Nanobody substitutions against a Thermomonosporaceae ester cyclase

A helix-borne tryptophan is the most distinctive residue of this site on a Thermomonosporaceae ester cyclase, where helices, strands and loops meet. All structures and binding effects described here are computed, and none is measured.

Target: MAVDGDAADAERLGDLLHDAFNAHDHAAEGVFTPDFRSHPLGTTGPEAVTRAWTALHAVHPEARVVVEDLLVDGDRAAVRTSVHGTGTPEPPTILEIVHTRDGRVAEVWGLTDLTSRTPPR

Starting nanobody: EVQLVESGGGLVQPGGSLRLSCAASGSLGGLYIMAWYRQAPGKGRELVAGISSSGSTGYADSVKGRFTISRDNAKNTLYLQMNSLRPEDTAVYYCAFYRRRRGSLLFEEYWGQGTLVTVSS

Here is the predicted structure of the unmutated complex.
């Protein structure tokens, strides 16, 4: 049972999401559940995420995310973030829905190209 | 879908040079990272070098000054020039491609089949 209510939950989740990307090393494995499910990528487990972020940071060591908006309802959140330090003229903007479990990110949804993917039934 | 095909591996004497190529097919738009990984027998895969869509590069400490990553955008081809090769560079070398999905902090991950580099006298 949450003790601190929605405002404190939002702050903790915002810190978690910020730290997941910005820690550089294997922090993503500590942030995600072992059975983490990425719906946009169709993957299970955090390893594909950590490899990609490691490669990004090796090339752009100043890359970081900023949590712009966070709306939390229990173990779910809608998150708007921006990515900086990647050498692009405009920071990419990200909008995702996440589910948490035991203080870790367990599941993420984002935009999916409907012409290239069909969700399982 | 992105397909990656590596070539250029072989047997070389210590102190020698090789140039690996990775031909990519498919769309490369947006923020992406191309990278070389290697896997020696009985070891995990390790990042060797990466290059971003903006042209920024990064290298593992063990190869700095000896290896150079580059790409030819007209041919959608990634290169790894390997100079001053040592027996410990013996490994299967893999090309990897990471493309950020629009609206997500996550990257699609694609791998080539690998090309063997053996450095021995």
């Amino acid at each position: 049972m949450a003790v601190d209510g929605d405002a404190a939950d939002a702050e903790r989740l915002g810190d978690l999401l910020h730290d997941a990307f910005n820690a550089h090393d294997h922090a993503a494995e500590g942030v995600f559940t072992p059975d983490f499910r990425s719906h946009p990528l169709g993957t299970t487990g955090p390893e594909a995420v950590t490899r990609a972020w490691t490669a990004l940071h090796a090339v752009h060591p100043e890359a970081r995310v900023v949590v712009e908006d966070l709306l939390v309802d229990g173990d779910r959140a809608a998150v708007r973030t921006s990515v900086h330090g990647t050498g692009t003229p405009e920071p990419p903007t990200i909008l995702e829905i996440v589910h948490t479990r035991d203080g870790r990110v367990a599941e993420v949804w984002g935009l999916t190209d409907l012409t290239s993917r069909t969700p399982p039934r | 879908e992105v397909q990656l095909v590596e070539s250029g591996g072989g047997l070389v004497q210590p102190g020698g040079s090789l140039r690996l190529s990775c031909a990519a097919s498919g769309s490369l738009g947006g923020l992406y990272i191309m990278a070389w990984y290697r896997q020696a027998p009985g070891k995990g895969r390790e990042l060797v070098a990466g290059i971003s869509s903006s042209g920024s590069t990064g290298y593992a400490d063990s190869v700095k000054g000896r290896f150079t990553i580059s790409r030819d955008n007209a041919k959608n081809t990634l290169y790894l020039q390997m100079n001053s090769l040592r027996p410990e560079d013996t490994a299967v070398y893999y090309c990897a491609f990471y493309r950020r999905r629009r609206g997500s902090l996550l990257f699609e991950e694609y791998w080539g089949q690998g090309t063997l580099v053996t450095v021995s006298s």

Numbering is sequential along each chain, with no antibody scheme. Each candidate is built on and compared with the template, the best design so far. Substitutions are always in the binder.

Candidate 1. R101->K. This CDR3 arginine rests on target P40, near the like charge of target R117. The candidate scores above the starting design and becomes the template. Lysine keeps the P40 contact without the close approach to R117, probably easing repulsion. Binder S54 also gains a hydrogen bond to target H60.

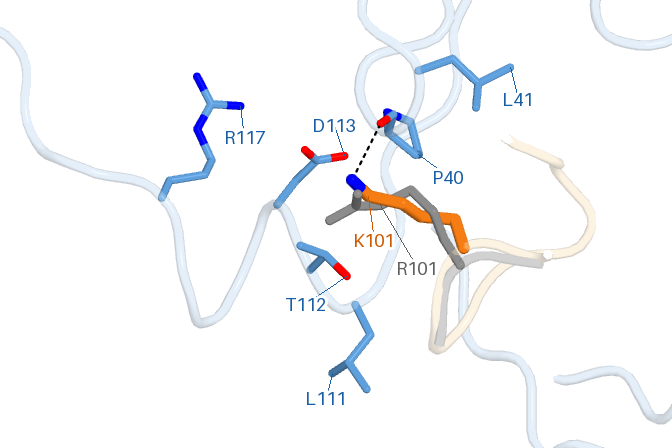
R101->K near target P40 and R117, with the old side chain gray, the new one orange and target residues blue. Only one of the repeated predictions is pictured each time, with dashes for its possible hydrogen bonds; the text goes by what most predictions agree on, which may be fewer bonds.

Candidate 2. Y98->R + F107->Y. In CDR3, Y98 lies against target A52 and A55, and F107 against A52, W53 and L56. The predicted loss is large, and no reliable pose emerges. A charge and a hydroxyl may both suit this nonpolar helix face poorly, but their effects cannot be separated.

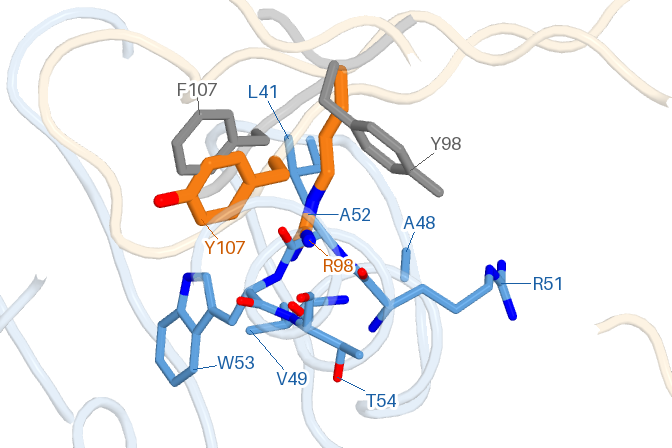
Y98->R + F107->Y overlaid on the template's pose, near target R51, A52 and W53.

Candidate 3. F107->L + E109->L. F107 covers target A52, W53 and L56, while E109, also in CDR3, forms a salt bridge with target R51. The pair scores far below the template, with the binder's placement uncertain. Giving up an aromatic ring and a charge pair together plausibly weakens the hold on this helix.

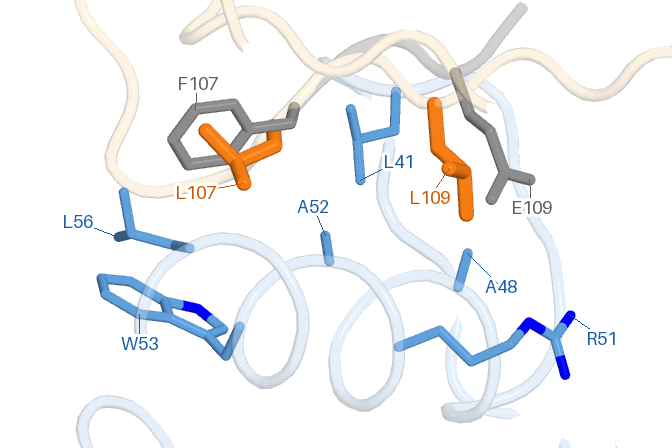
F107->L + E109->L beside target R51, A52, W53 and L56.

Candidate 4. L105->F. This CDR3 leucine fills a pocket of target F21, W53, V65 and I94, and its backbone hydrogen-bonds to W53 and E96. The substitution is predicted to destabilize the complex. Phenylalanine touches W53 and E96 but misses the other pocket residues, and the backbone bond between binder G103 and target L95 disappears. In this setting, the larger ring apparently fails to seat.

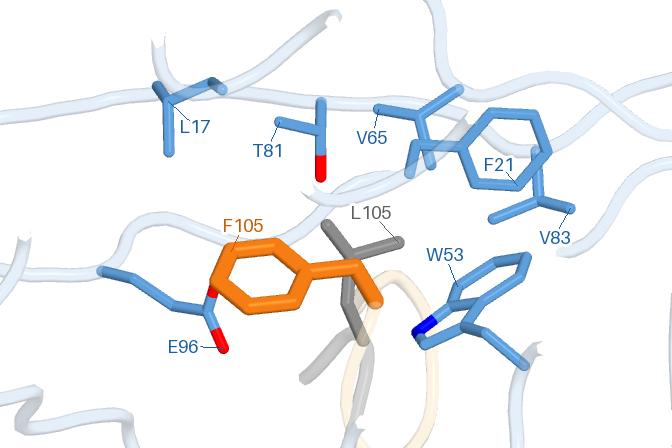
L105->F with target F21, W53, V65 and E96.

Candidate 5. S56->W + G58->I. Both CDR2 residues only graze the target, S56 at V59 and H60, and G58 at A58 and V59. A large predicted loss follows, with no trustworthy pose. The added bulk may crowd the helix end, though neither substitution is tested alone.

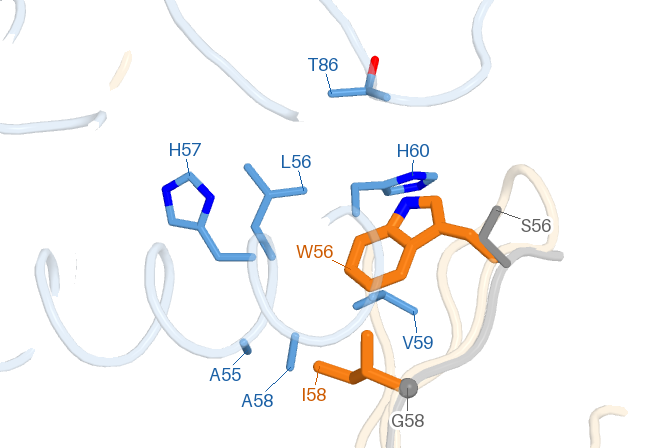
S56->W + G58->I overlaid on the template's pose, near target A58, V59 and H60.

Candidate 6. L105->P + L106->G. L105 occupies the pocket, and its neighbor L106 leans on target P40, L41 and V49. The candidate is predicted to destabilize the complex greatly. The binder shifts, with proline lying outside the pocket against target P40, G110, L111 and T112, and glycine just brushing L41. Lost hydrophobic burial is a likely cause.

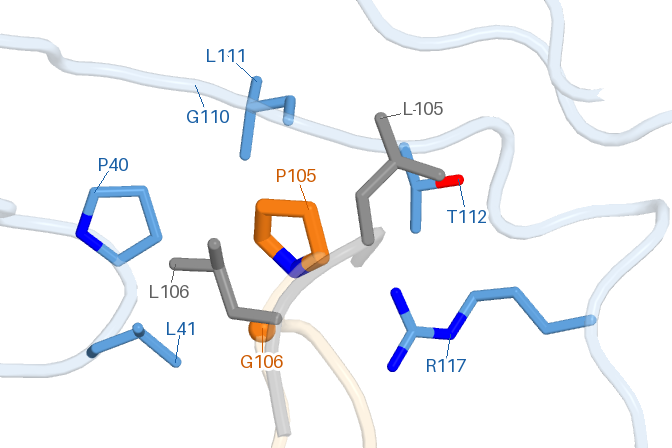
L105->P + L106->G near target P40, L41 and T112, with the old binder overlaid on the new pose.

Candidate 7. R100->L + E109->R. In CDR3, R100 lies on target P92, and E109 pairs with target R51. The result scores far below the template and has no dependable pose. Replacing the salt bridge with two facing positive charges is the suspected cause, although this pair cannot establish it.

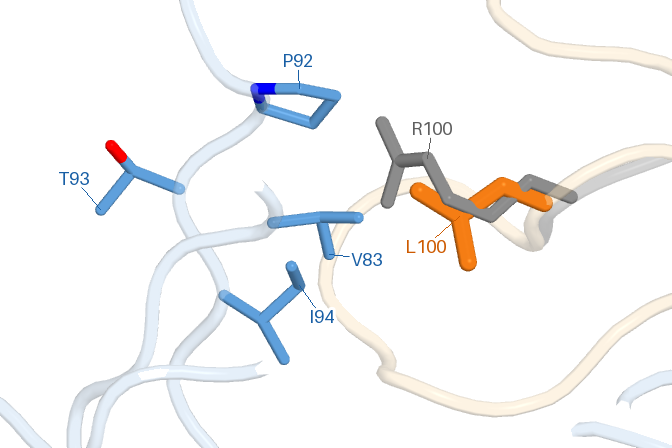
R100->L near target P92, T93 and I94.

Candidate 8. E109->W. The glutamate is the salt-bridge partner of target R51. On its own, this substitution brings a large predicted loss and leaves the pose unresolved. Leucine, arginine and tryptophan at 109 have now all appeared in heavy predicted losses, suggesting that the negative charge matters.

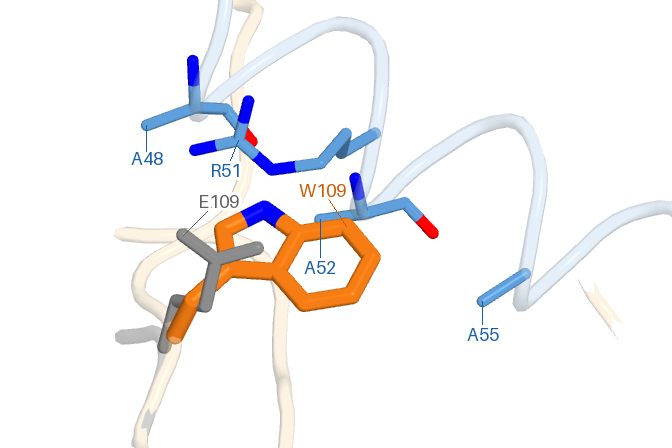
E109->W overlaid on the template's pose, beside target A48 and R51.

Candidate 9. K101->H + S104->M. K101 touches target P40, and S104, also in CDR3, hydrogen-bonds to target E96. The candidate scores far below the template. Histidine contacts target P40 and L41 and bonds to T112, while methionine meets P40 and E96 without a hydrogen bond. Farther away, CDR1 and CDR2 lose contacts with target T86, V59 and H60, so the bulkier pair may disturb the overall fit.

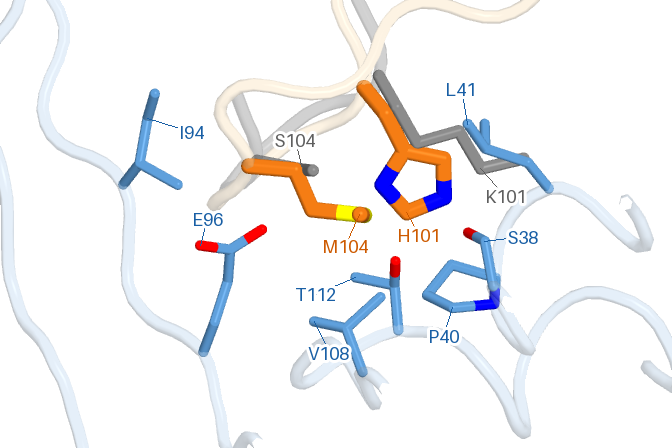
K101->H + S104->M among target P40, L41, E96 and T112.

Candidate 10. R100->L + S104->T. R100 rests on target P92, and S104 bonds to target E96. Together the substitutions give a predicted gain, and both enter the template. Leucine keeps the P92 contact, and threonine fits against P40 and E96 without serine's hydrogen bond. Modest nonpolar additions seem to suit these prolines, though the credit cannot be divided. Leucine's acceptance here also points to E109->R as the problem in candidate 7.

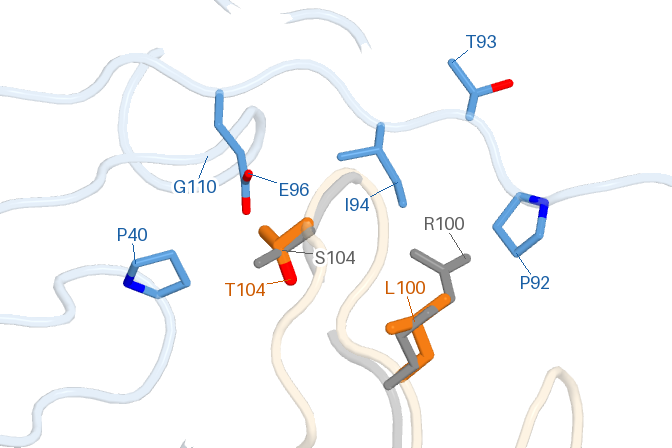
R100->L + S104->T with target P40, P92 and E96.

Candidate 11. F107->L. The phenylalanine spans target A52, W53 and L56. The outcome is a predicted loss. Leucine retains only A52, and binder S54 loses its contacts with target H60 and G87. The smaller side chain probably cannot cover the helix face as the ring does.

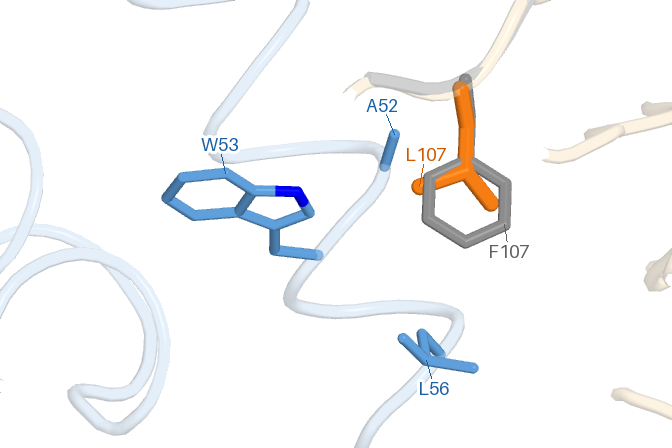
F107->L against target A52, W53 and L56.

Candidate 12. L105->P. Leucine engages the pocket with its side chain, and target W53 and E96 with its backbone. Even with binder L106 intact, the candidate scores far below the template. Proline sits against target P40 and G110, and both backbone bonds are gone. Its short ring and missing amide hydrogen likely explain the cost.

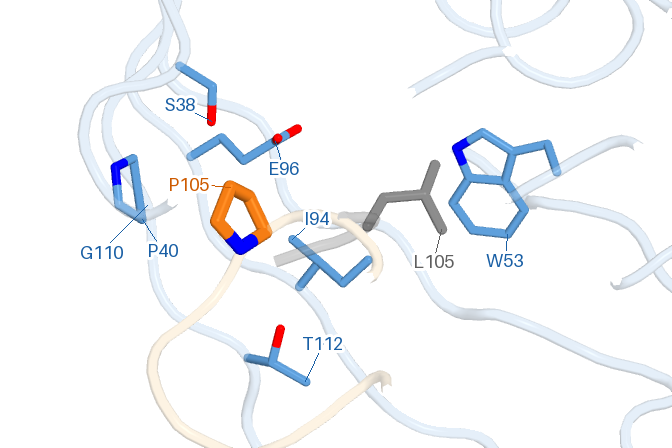
L105->P near target P40, W53, E96 and G110.

Candidate 13. S52->G + G103->N. In CDR2, S52 contacts and hydrogen-bonds to target H60. In CDR3, G103 makes a backbone-to-backbone bond with target L95. The pair is predicted to destabilize the complex. The new glycine only skims target V59 and H60, and asparagine touches L111 without the L95 bond. Either missing hydrogen bond could be responsible.

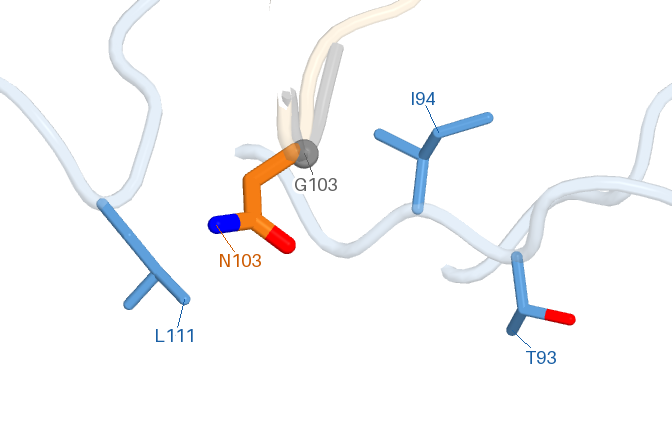
G103->N near target T93, I94 and L111.

Candidate 14. L31->T + F107->L. In CDR1, L31 lies on target T86 and T88, while F107 covers target A52, W53 and L56. The predicted loss is large. Threonine keeps only T88, leucine keeps only A52, and the bond from binder G103 to target L95 breaks. Since F107->L alone costs less, shortening residue 31 appears to add to the penalty.

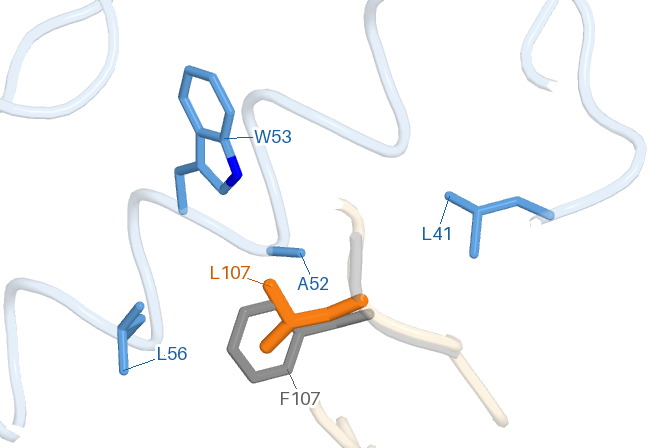
F107->L beside target L41, A52, W53 and L56.

Candidate 15. G58->R + L105->F. Binder G58 scarcely reaches target A58 and V59, and L105 sits in the pocket. This combination is predicted to stabilize the complex and becomes the template. Arginine lies along target A58 and V59 and hydrogen-bonds to the A58 backbone. Phenylalanine now nestles among target F21, L56, V65, V83 and I94, keeping the backbone bond to E96, although binder F107 loses touch with W53. The ring seats here as it did not in candidate 4, perhaps helped by R58 or by the intervening L100 and T104.

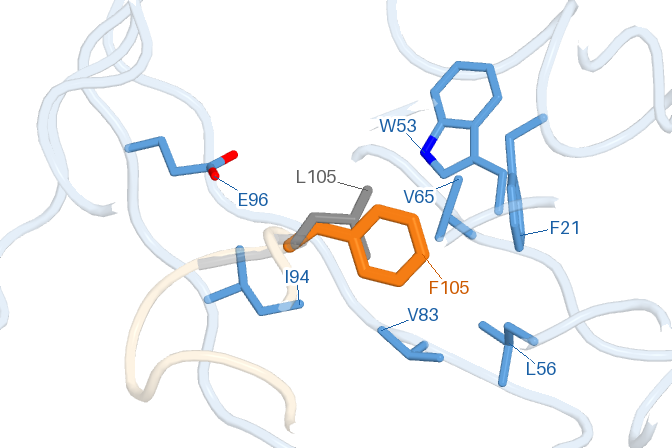
L105->F among target F21, L56, V65, V83 and I94.

Candidate 16. G103->S. The glycine's backbone pairs with that of target L95. The substitution is predicted to destabilize the complex severely, and no credible pose remains. Together with the asparagine result, this suggests that the position has little room for a side chain or needs a backbone shape that glycine adopts most easily.

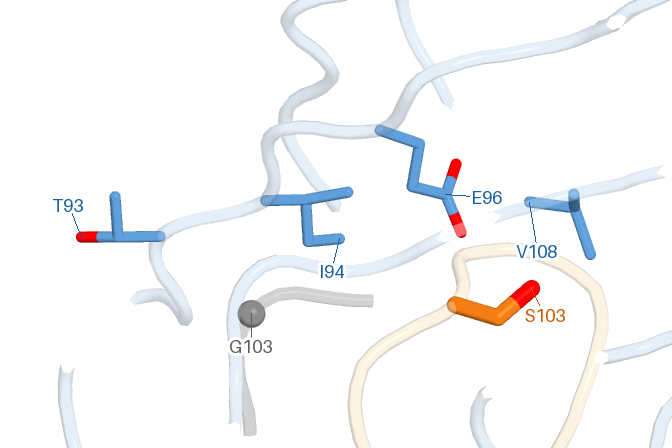
G103->S overlaid on the template's pose, near target T93, I94 and E96.

The best design is candidate 15, carrying G58->R + R100->L + R101->K + S104->T + L105->F. It scores far above the starting nanobody, and its interface is predicted with confidence.

Final nanobody: EVQLVESGGGLVQPGGSLRLSCAASGSLGGLYIMAWYRQAPGKGRELVAGISSSGSTRYADSVKGRFTISRDNAKNTLYLQMNSLRPEDTAVYYCAFYRLKRGTFLFEEYWGQGTLVTVSS

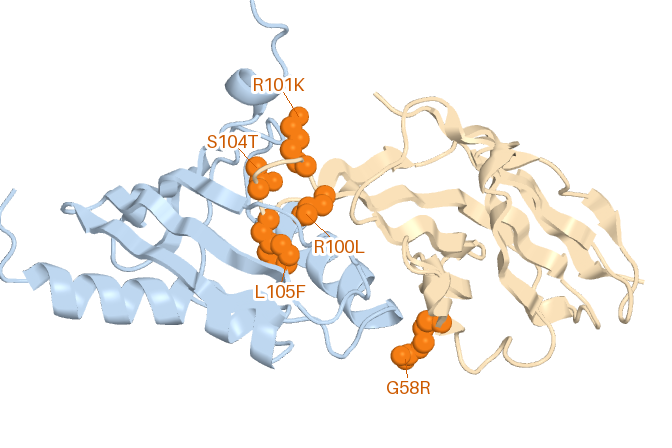
The final complex, with the target pale blue, the binder pale orange and side chains that differ from the start as orange spheres.

Against this target, the predictions favor a CDR3 that buries a large hydrophobic residue at binder position 105, in the pocket around target F21, V65 and I94. Leucine fits, while phenylalanine is favored only alongside the other accepted substitutions. They also favor phenylalanine at 107 against the target's A52–L56 helix face, glutamate at 109 opposite target R51, and glycine at 103 for backbone pairing with target L95.

Around that core, the favored binder has lysine at 101 by target P40, and leucine at 100 together with threonine at 104. It retains Y98 and L106 for nonpolar packing, L31 against target T86, and S52 bonded to target H60. Arginine at 58, tested only with F105, reaches the target's backbone.

The predictions argue against proline at 105, a smaller residue at 107, a side chain at 103, loss of the charge at 109, and arginine at 101 near target R117. Bulky pairs at 56 and 58 or at 101 and 104 are also disfavored, as is added polarity at 98 and 107 together.